# Mutations in a minibinder against a Herbaspirillum phage tail assembly protein

The target was a phage tail assembly protein from Herbaspirillum.

Target sequence: MENTTQTTLHGEFKHGMTAGKPKKTHMDFVVREATTMDMLEAEMEASTATPLNFNTHMAARQLVRVGDYEGPFTFSMVAKLHREDWAILRKAILEVNEKGEDEPAAEQTD

Starting binder sequence: STYRERFLRSLDRVIRPYEDPRIRDLLKRARKKLARDSELMRRYATRIAEAVFDDNDDRLIRILEEALRE

Modelled complex:
Amino acid sequence: MENTTQTTLHGEFKHGMTAGKPKKTHMDFVVREATTMDMLEAEMEASTATPLNFNTHMAARQLVRVGDYEGPFTFSMVAKLHREDWAILRKAILEVNEKGEDEPAAEQTD
Amino acid sequence: STYRERFLRSLDRVIRPYEDPRIRDLLKRARKKLARDSELMRRYATRIAEAVFDDNDDRLIRILEEALRE
Repeated sequence: MENTTQTTLHGEFKHGMTAGKPKKTHMDFVVREATTMDMLEAEMEASTATPLNFNTHMAARQLVRVGDYEGPFTFSMVAKLHREDWAILRKAILEVNEKGEDEPAAEQTD
Repeated sequence: STYRERFLRSLDRVIRPYEDPRIRDLLKRARKKLARDSELMRRYATRIAEAVFDDNDDRLIRILEEALRE
């Protein structure tokens, strides 16, 4: 019953995200489509009435990798992005969520 | 790949840079336990990653010891 298909989107930061140990700055990223569990868990950390905080928690959950760092990602990693990069990441997340809504039904049976 | 698989790979990369043998041992033991328990992994993975990112060894030790007591 193993099925790992998921909608993803690649992007590039302008200034980079610091992640890993030792810390390195990474320019390329991959995000995946949000799940209901992502939303429930992010909501436990921040109200949707504070959208910057909520969306930062969502971004940390939806990041798949930056460079060769495959997670986990934290609120702090996302929060320390240059604001231009946060905007880039946020746009990619909106796009990947919309892309997932248009994907074939086969993904729904996973 | 799954969240579990990604976390375990990242944790393996994180364990190697640690010089403190106590922390390396705790991380190795926690890695084994979390690999077998998806609910425990969900509760602790982000907290571990945050402590590592913050370079907060005292918090990391506390979190790892908490997870191992579960």

All structures and mutational effects were computed, and none was measured experimentally.

## Round 1: Met41Ile

Met41, in helix 3 of the binder, became isoleucine. Its original contacts were unknown, because the starting design could not be placed reliably on the target. The variant gained predicted affinity and became the reference. The binder now adopted a defined pose, although Ile41 made no lasting contact with the target. The benefit was presumably indirect, perhaps arising from packing within the binder.

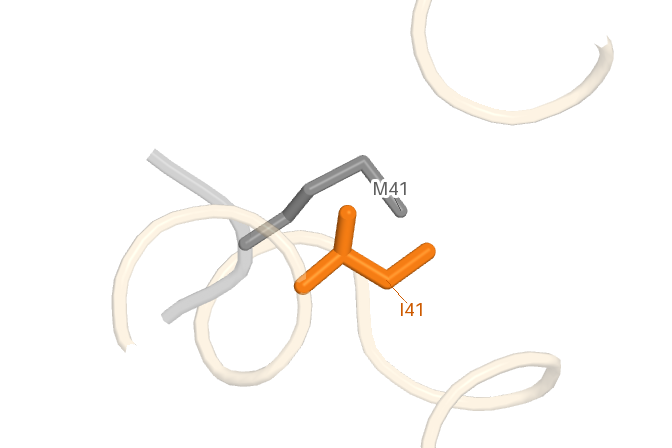
Met41Ile, with the old side chain gray and the new one orange; target residues, blue in other close-ups, are too distant to appear. Throughout, dashed lines are the polar contacts of just the one model drawn; the description keeps to bonds found in a majority of the models.

## Round 2: Arg6Met/Glu50Leu/Phe53Glu

In helix 1 of the binder, Arg6 had formed a salt bridge with target Glu2 and rested against Glu70. In helix 3, Glu50 had hydrogen-bonded to target Thr74 and Ser76, while Phe53 lay against target Thr18, Lys23, Ser76, Met77 and Lys80. With all three replaced, predicted binding came out far weaker than for the reference, and no reliable pose remained. Losing polar bonds and a broad aromatic contact together was a plausible cause, although the effects could not be separated.

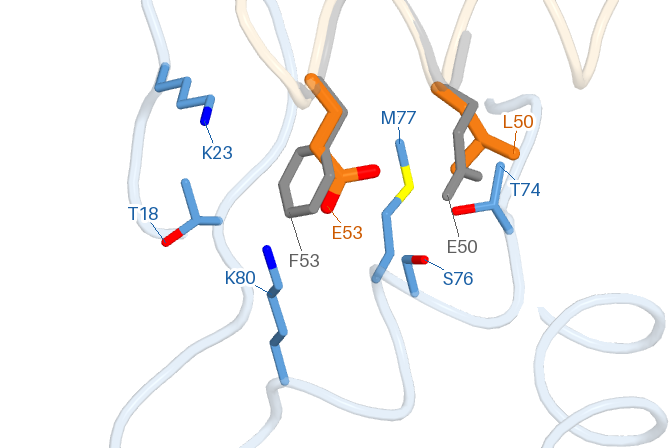
Phe53Glu and Glu50Leu, overlaid on the reference pose, with target Thr18, Lys23, Thr74, Ser76, Met77 and Lys80.

## Round 3: Ser10Glu/Ile41Met/Asn56Asp

Binder Ser10 had hydrogen-bonded to the backbone of target Gly71, whereas binder Ile41 and Asn56 had no persistent partners on the target. The variant was expected to bind far more weakly than the reference, and its placement became uncertain. Glutamate cannot donate serine's hydrogen bond and may have been repelled by target Asp68 and Glu70. However, restoring Met41 also undid the gain of round 1, which could itself explain the lost pose.

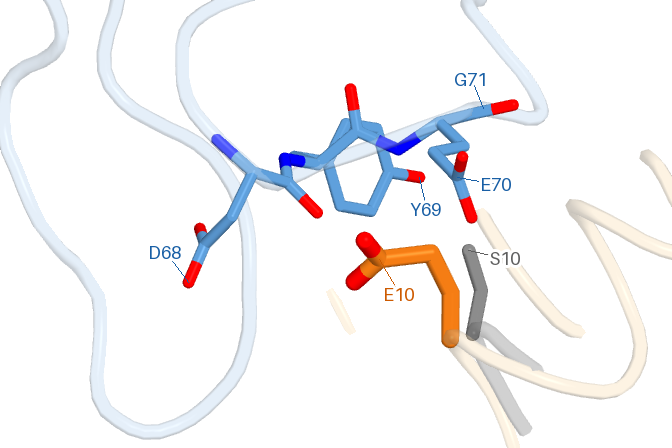
Ser10Glu, overlaid on the reference pose, with target Asp68, Tyr69, Glu70 and Gly71.

## Round 4: Arg6Ile

Binder Arg6, the partner of target Glu2 and Glu70, was changed on its own to isoleucine. In the predictions, the change seemed to hurt greatly, leaving no well-defined complex. A shorter, branched hydrocarbon probably lacked both the reach and the positive charge suited to this acidic patch.

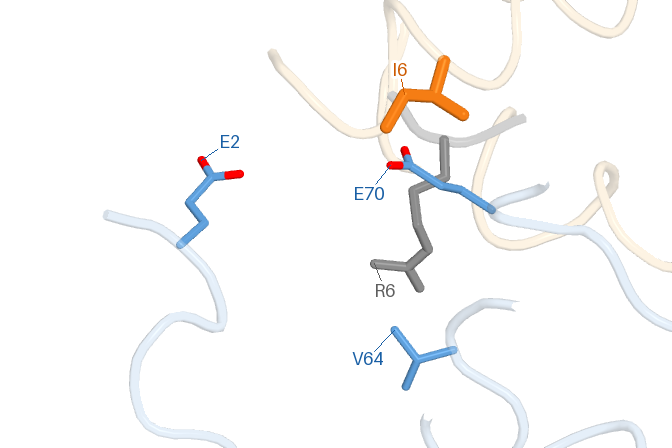
Arg6Ile with target Glu2, Val64 and Glu70.

## Round 5: Arg9Ala

Binder Arg9, which had formed a salt bridge with target Glu70, was shortened to alanine. When the variant was compared with the reference, its computed binding was judged far worse. The binder no longer settled in a definite position. Since alanine generally suits a helix, the missing charge pair was a likelier cause than damage to the fold.

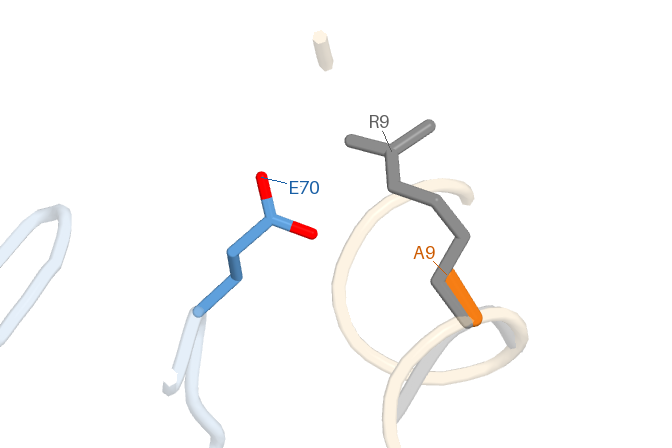
Arg9Ala, overlaid on the reference pose, with target Glu70.

## Round 6: Arg6Ile/Phe7Tyr/Phe53Asn

Arg6Ile was combined with mutations of two binder phenylalanines. Phe7 had rested on target Pro72, and Phe53 on the target patch around Met77. The predicted effect was that binding became far weaker, with no dependable pose. Arg6Ile alone had already done as much, so the round revealed little about either aromatic position.

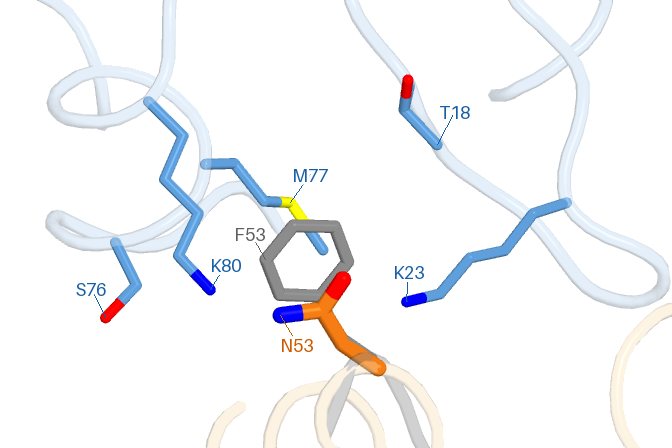
Phe53Asn, overlaid on the reference pose, with target Thr18, Lys23, Ser76, Met77 and Lys80.

## Round 7: Thr46Asn

Asparagine replaced binder Thr46, a helix 3 residue that had only grazed target Pro72, Phe73 and Thr74. The variant lost predicted affinity and could not be positioned with confidence. Asparagine is more polar, lacks threonine's methyl group and is a poor helix former, so it may have weakened either local packing or the helix.

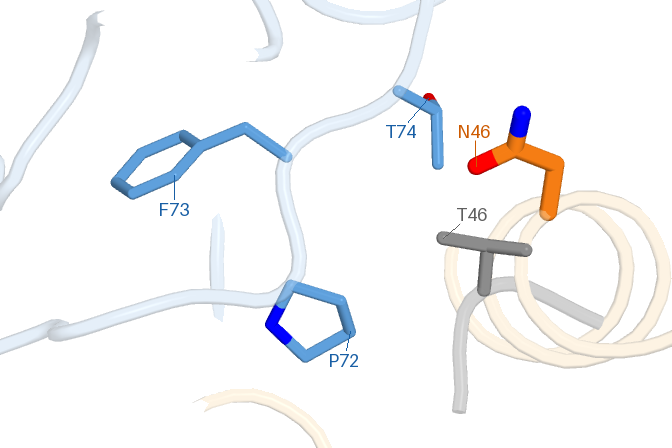
Thr46Asn with target Pro72, Phe73 and Thr74.

## Round 8: Arg6Trp/Phe7Trp/Glu50Asp

Tryptophans replaced binder Arg6 and Phe7, which between them had contacted target Glu2, Glu70 and Pro72. Binder Glu50, bonded to target Thr74 and Ser76, was shortened to aspartate. Modelled binding came out far weaker than for the reference, and no clear binding mode emerged. Removing Arg6 may have been sufficient, although crowding by the large rings or aspartate's shorter reach could have contributed.

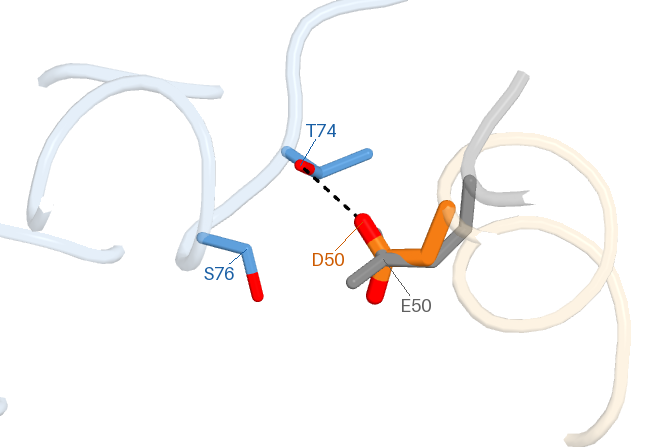
Glu50Asp with target Thr74 and Ser76.

## Round 9: Arg42His

Binder Arg42, in helix 3, had made glancing contact with target Glu41 and was changed to histidine. The variant was expected to show weaker binding than the reference. His42 had no consistent contact with the target. A shorter, largely neutral side chain may have forfeited a loose electrostatic attraction to the glutamate.

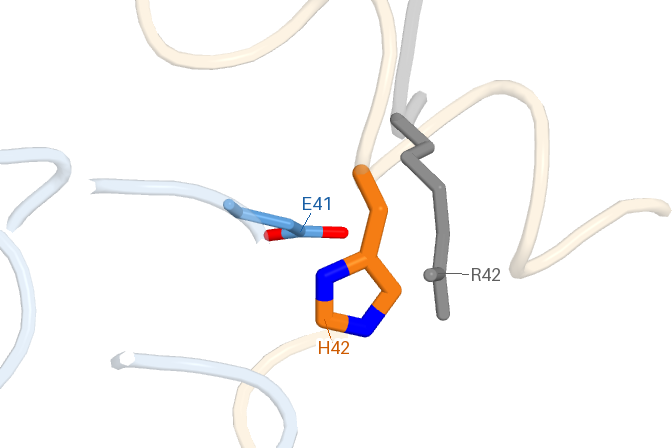
Arg42His with target Glu41.

## Round 10: Ser1His

The binder's N-terminal serine, which had brushed target Glu2, became histidine. The change seemed to hurt predicted binding. His1 touched Glu2 just as lightly, but binder Arg6 lost its salt bridge to that residue and lay near the like charge of target Arg32. The cost therefore probably came from this less favorable environment for Arg6.

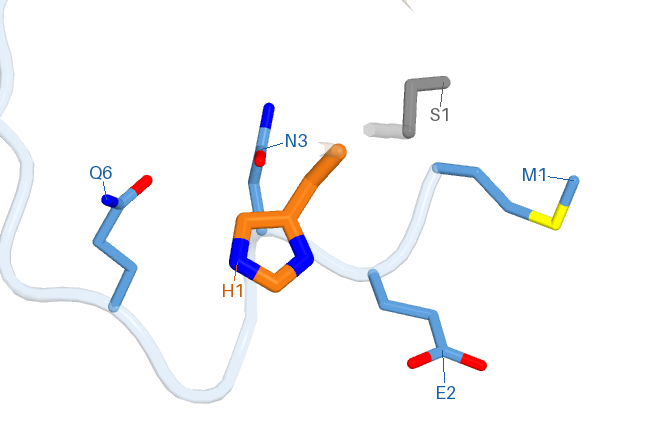
Ser1His with target Met1, Glu2, Asn3 and Gln6.

## Round 11: Pro17Gly

Glycine replaced binder Pro17, which had leaned on target Lys21 and Pro22 from the end of helix 1. Against the reference, the variant's computed binding was judged far better, and Pro17Gly joined Met41Ile in the new reference.

Gly17 only skimmed the same two residues. Elsewhere, binder Tyr3 gained contact with target Met1, and binder Glu50 lost its hydrogen bond to target Ser76. These contacts did not explain so large a gain. Exchanging rigid proline for flexible glycine may have let the helix end fit better beside the target loop.

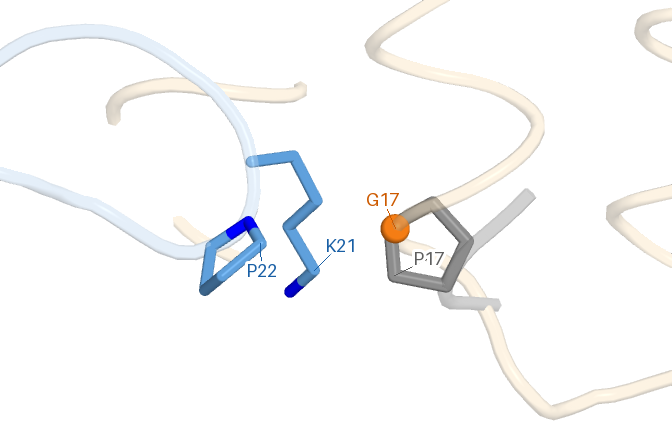
Pro17Gly with target Lys21 and Pro22.

## Round 12: Arg9Asn/Arg13Glu/Asp55Pro

Binder Arg9 and Arg13 had both paired with target Glu70, and Arg13 also bonded to the backbone of target Asp68. Asp55, in a binder loop, had bridged target Lys21 and Lys23. The predicted effect of replacing all three was much weaker binding, and the pose became unreliable. The likely cause was the loss of salt bridges at two separate patches, perhaps compounded by repulsion between the new Glu13 and the target's acidic loop.

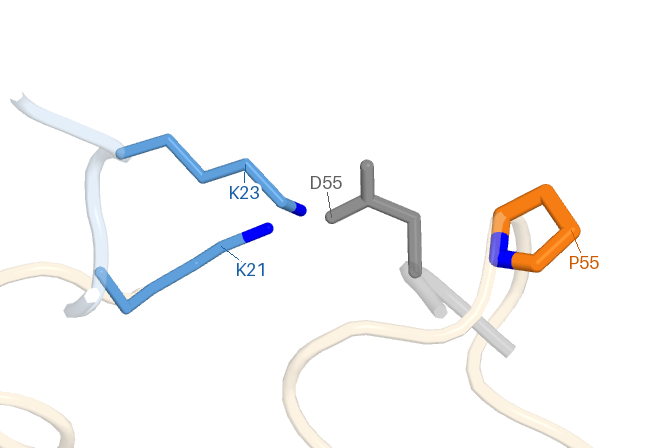
Asp55Pro, overlaid on the reference pose, with target Lys21 and Lys23.

## Round 13: Ser10Tyr/Phe53Tyr/Asp55Glu

Three binder side chains were enlarged. Ser10 had bonded to target Gly71, Phe53 had covered target Lys23, Ser76, Met77 and Lys80, and Asp55 had paired with target Lys21 and Lys23. The variant lost predicted affinity, although it retained a defined pose.

Tyr10 lay against target Tyr69 and Pro72 without the Gly71 hydrogen bond. Tyr53 kept broadly similar contacts, whereas Glu55 lost both salt bridges and scarcely reached Lys23. Binder Glu50 regained its bond to target Ser76, but binder Arg13 lost its salt bridge to target Glu70, and binder Tyr3 and Arg6 lost their packing with target Met1 and Val64, respectively. The polar losses probably outweighed the added packing.

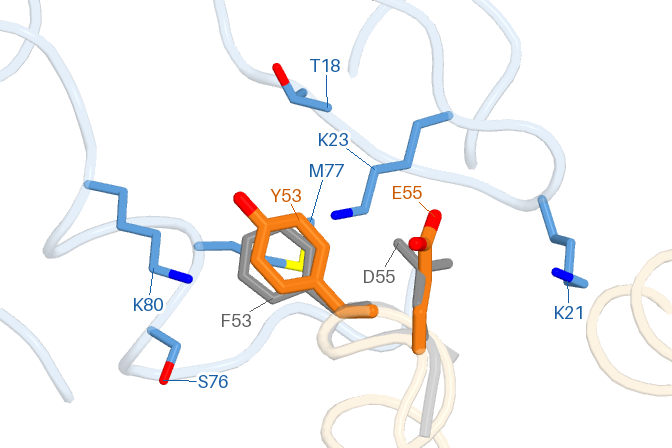
Phe53Tyr and Asp55Glu with target Thr18, Lys21, Lys23, Ser76, Met77 and Lys80.

## Round 14: Arg13Met/Glu50Arg/Asp55Gly

Binder Arg13 had engaged target Asp68 and Glu70, binder Glu50 had rested on target Thr74, and binder Asp55 had held target Lys21 and Lys23. The variant was expected to bind far more weakly than the reference, and no convincing complex formed in the model. Removing two charges and reversing another presumably spoiled the electrostatic match, although no single mutation could be blamed.

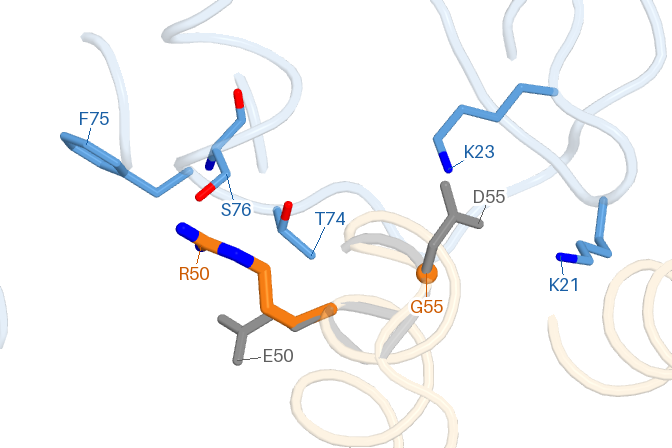
Glu50Arg and Asp55Gly, overlaid on the reference pose, with target Lys21, Lys23, Thr74, Phe75 and Ser76.

## Round 15: Ser10Thr/Thr46Leu/Asp54Met

Binder Ser10 had bonded to the target's Gly71 backbone, binder Thr46 had lightly touched target residues Pro72 to Thr74, and binder Asp54 had no stable target contact. Together, the changes seemed to help predicted binding, and all three were carried into the reference.

Thr10 preserved the hydrogen bond while adding packing against target Tyr69 and Gly71. Leu46 settled on target Thr74, and Met54 still lacked a regular partner. Binder Glu50 gained hydrogen bonds to target Thr74 and Ser76, and binder Val52 gained a backbone hydrogen bond to target Lys23. Binder Tyr3, Val52 and Phe53 gave up packing with target Met1, Lys21 and Lys23, respectively. Added nonpolar bulk may have improved the fit while sparing the polar bonds, but the individual contributions were not isolated.

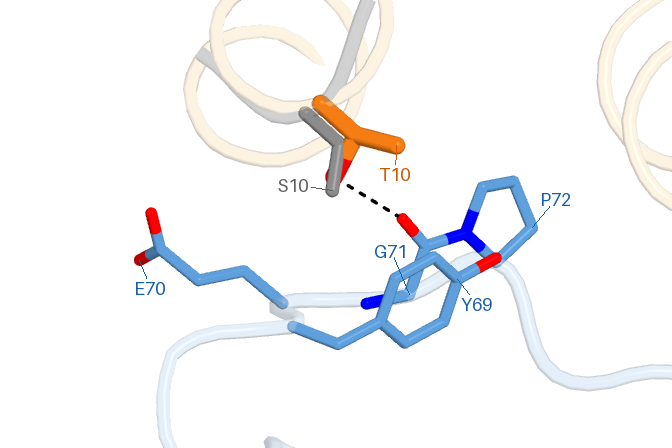
Ser10Thr with target Tyr69, Glu70, Gly71 and Pro72.

## Round 16: Arg6Tyr/Phe7Leu/Phe53Asn

In the reference binder, Arg6 lay against target Val64 and Glu70, Phe7 against target Pro72, and Phe53 against target Ser76, Met77 and Lys80. With all three replaced, computed binding was judged far worse, and the binder had no assured position. Losing the arginine's charge and both phenylalanine contacts was a plausible explanation, although their shares remained unknown.

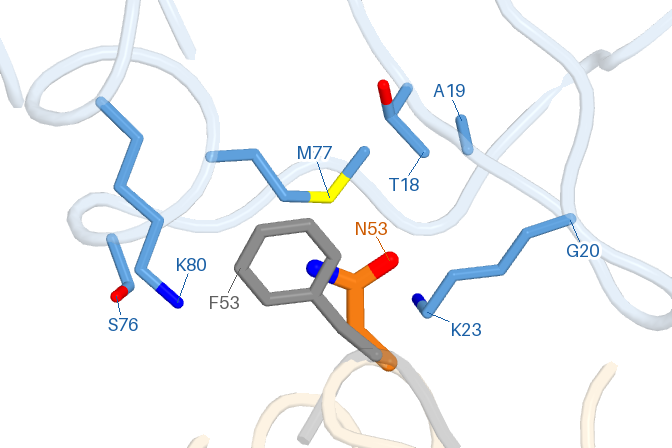
Phe53Asn with target residues including Thr18, Lys23, Ser76, Met77 and Lys80.

## The final design: Ser10Thr/Pro17Gly/Met41Ile/Thr46Leu/Asp54Met

The design from round 15 was the best overall. It had a confidently modelled interface and was predicted to bind far better than the starting design.

Final binder sequence: STYRERFLRTLDRVIRGYEDPRIRDLLKRARKKLARDSELIRRYALRIAEAVFMDNDDRLIRILEEALRE

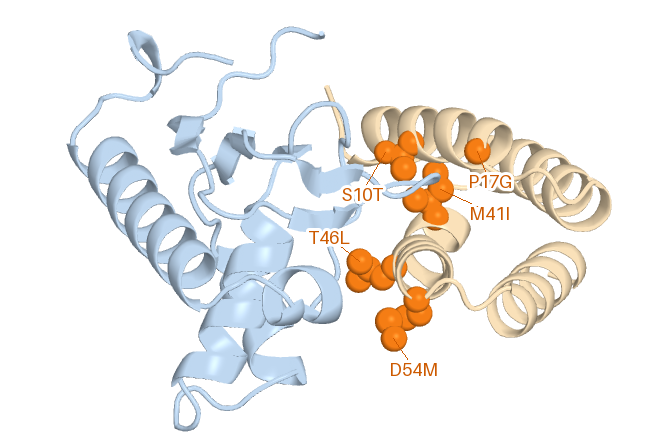
The final complex, with the target pale blue, the binder pale orange and the side chains that differ from the start as orange spheres.

The predictions favored a binder that matched two oppositely charged target loops. Binder arginines at positions 6, 9 and 13 met the acidic loop around target Glu70, with single mutations supporting the first two. Binder Asp55 met target Lys21 and Lys23, a pairing that glutamate did not reproduce in the one combination tried.

Around these anchors, the favored binder had a small hydroxyl side chain at position 10 for the target's Gly71 backbone, and glutamate at 50 for target Thr74 and Ser76. Nonpolar packing came from Phe7 and Ala49 on target Pro72, Leu46 on target Thr74, and Phe53 on the target helix bearing Met77. These preferences rested mainly on modelled contacts and combined mutations. Binder Ile41 and Gly17 were each favored individually despite little or no target contact.

The predictions argued against removing or reversing the binder's interface charges, and against asparagine at position 46 or histidine at 1 or 42. Less certainly, they disfavored a bulky or acidic residue at position 10 and a polar, nonaromatic one at 53.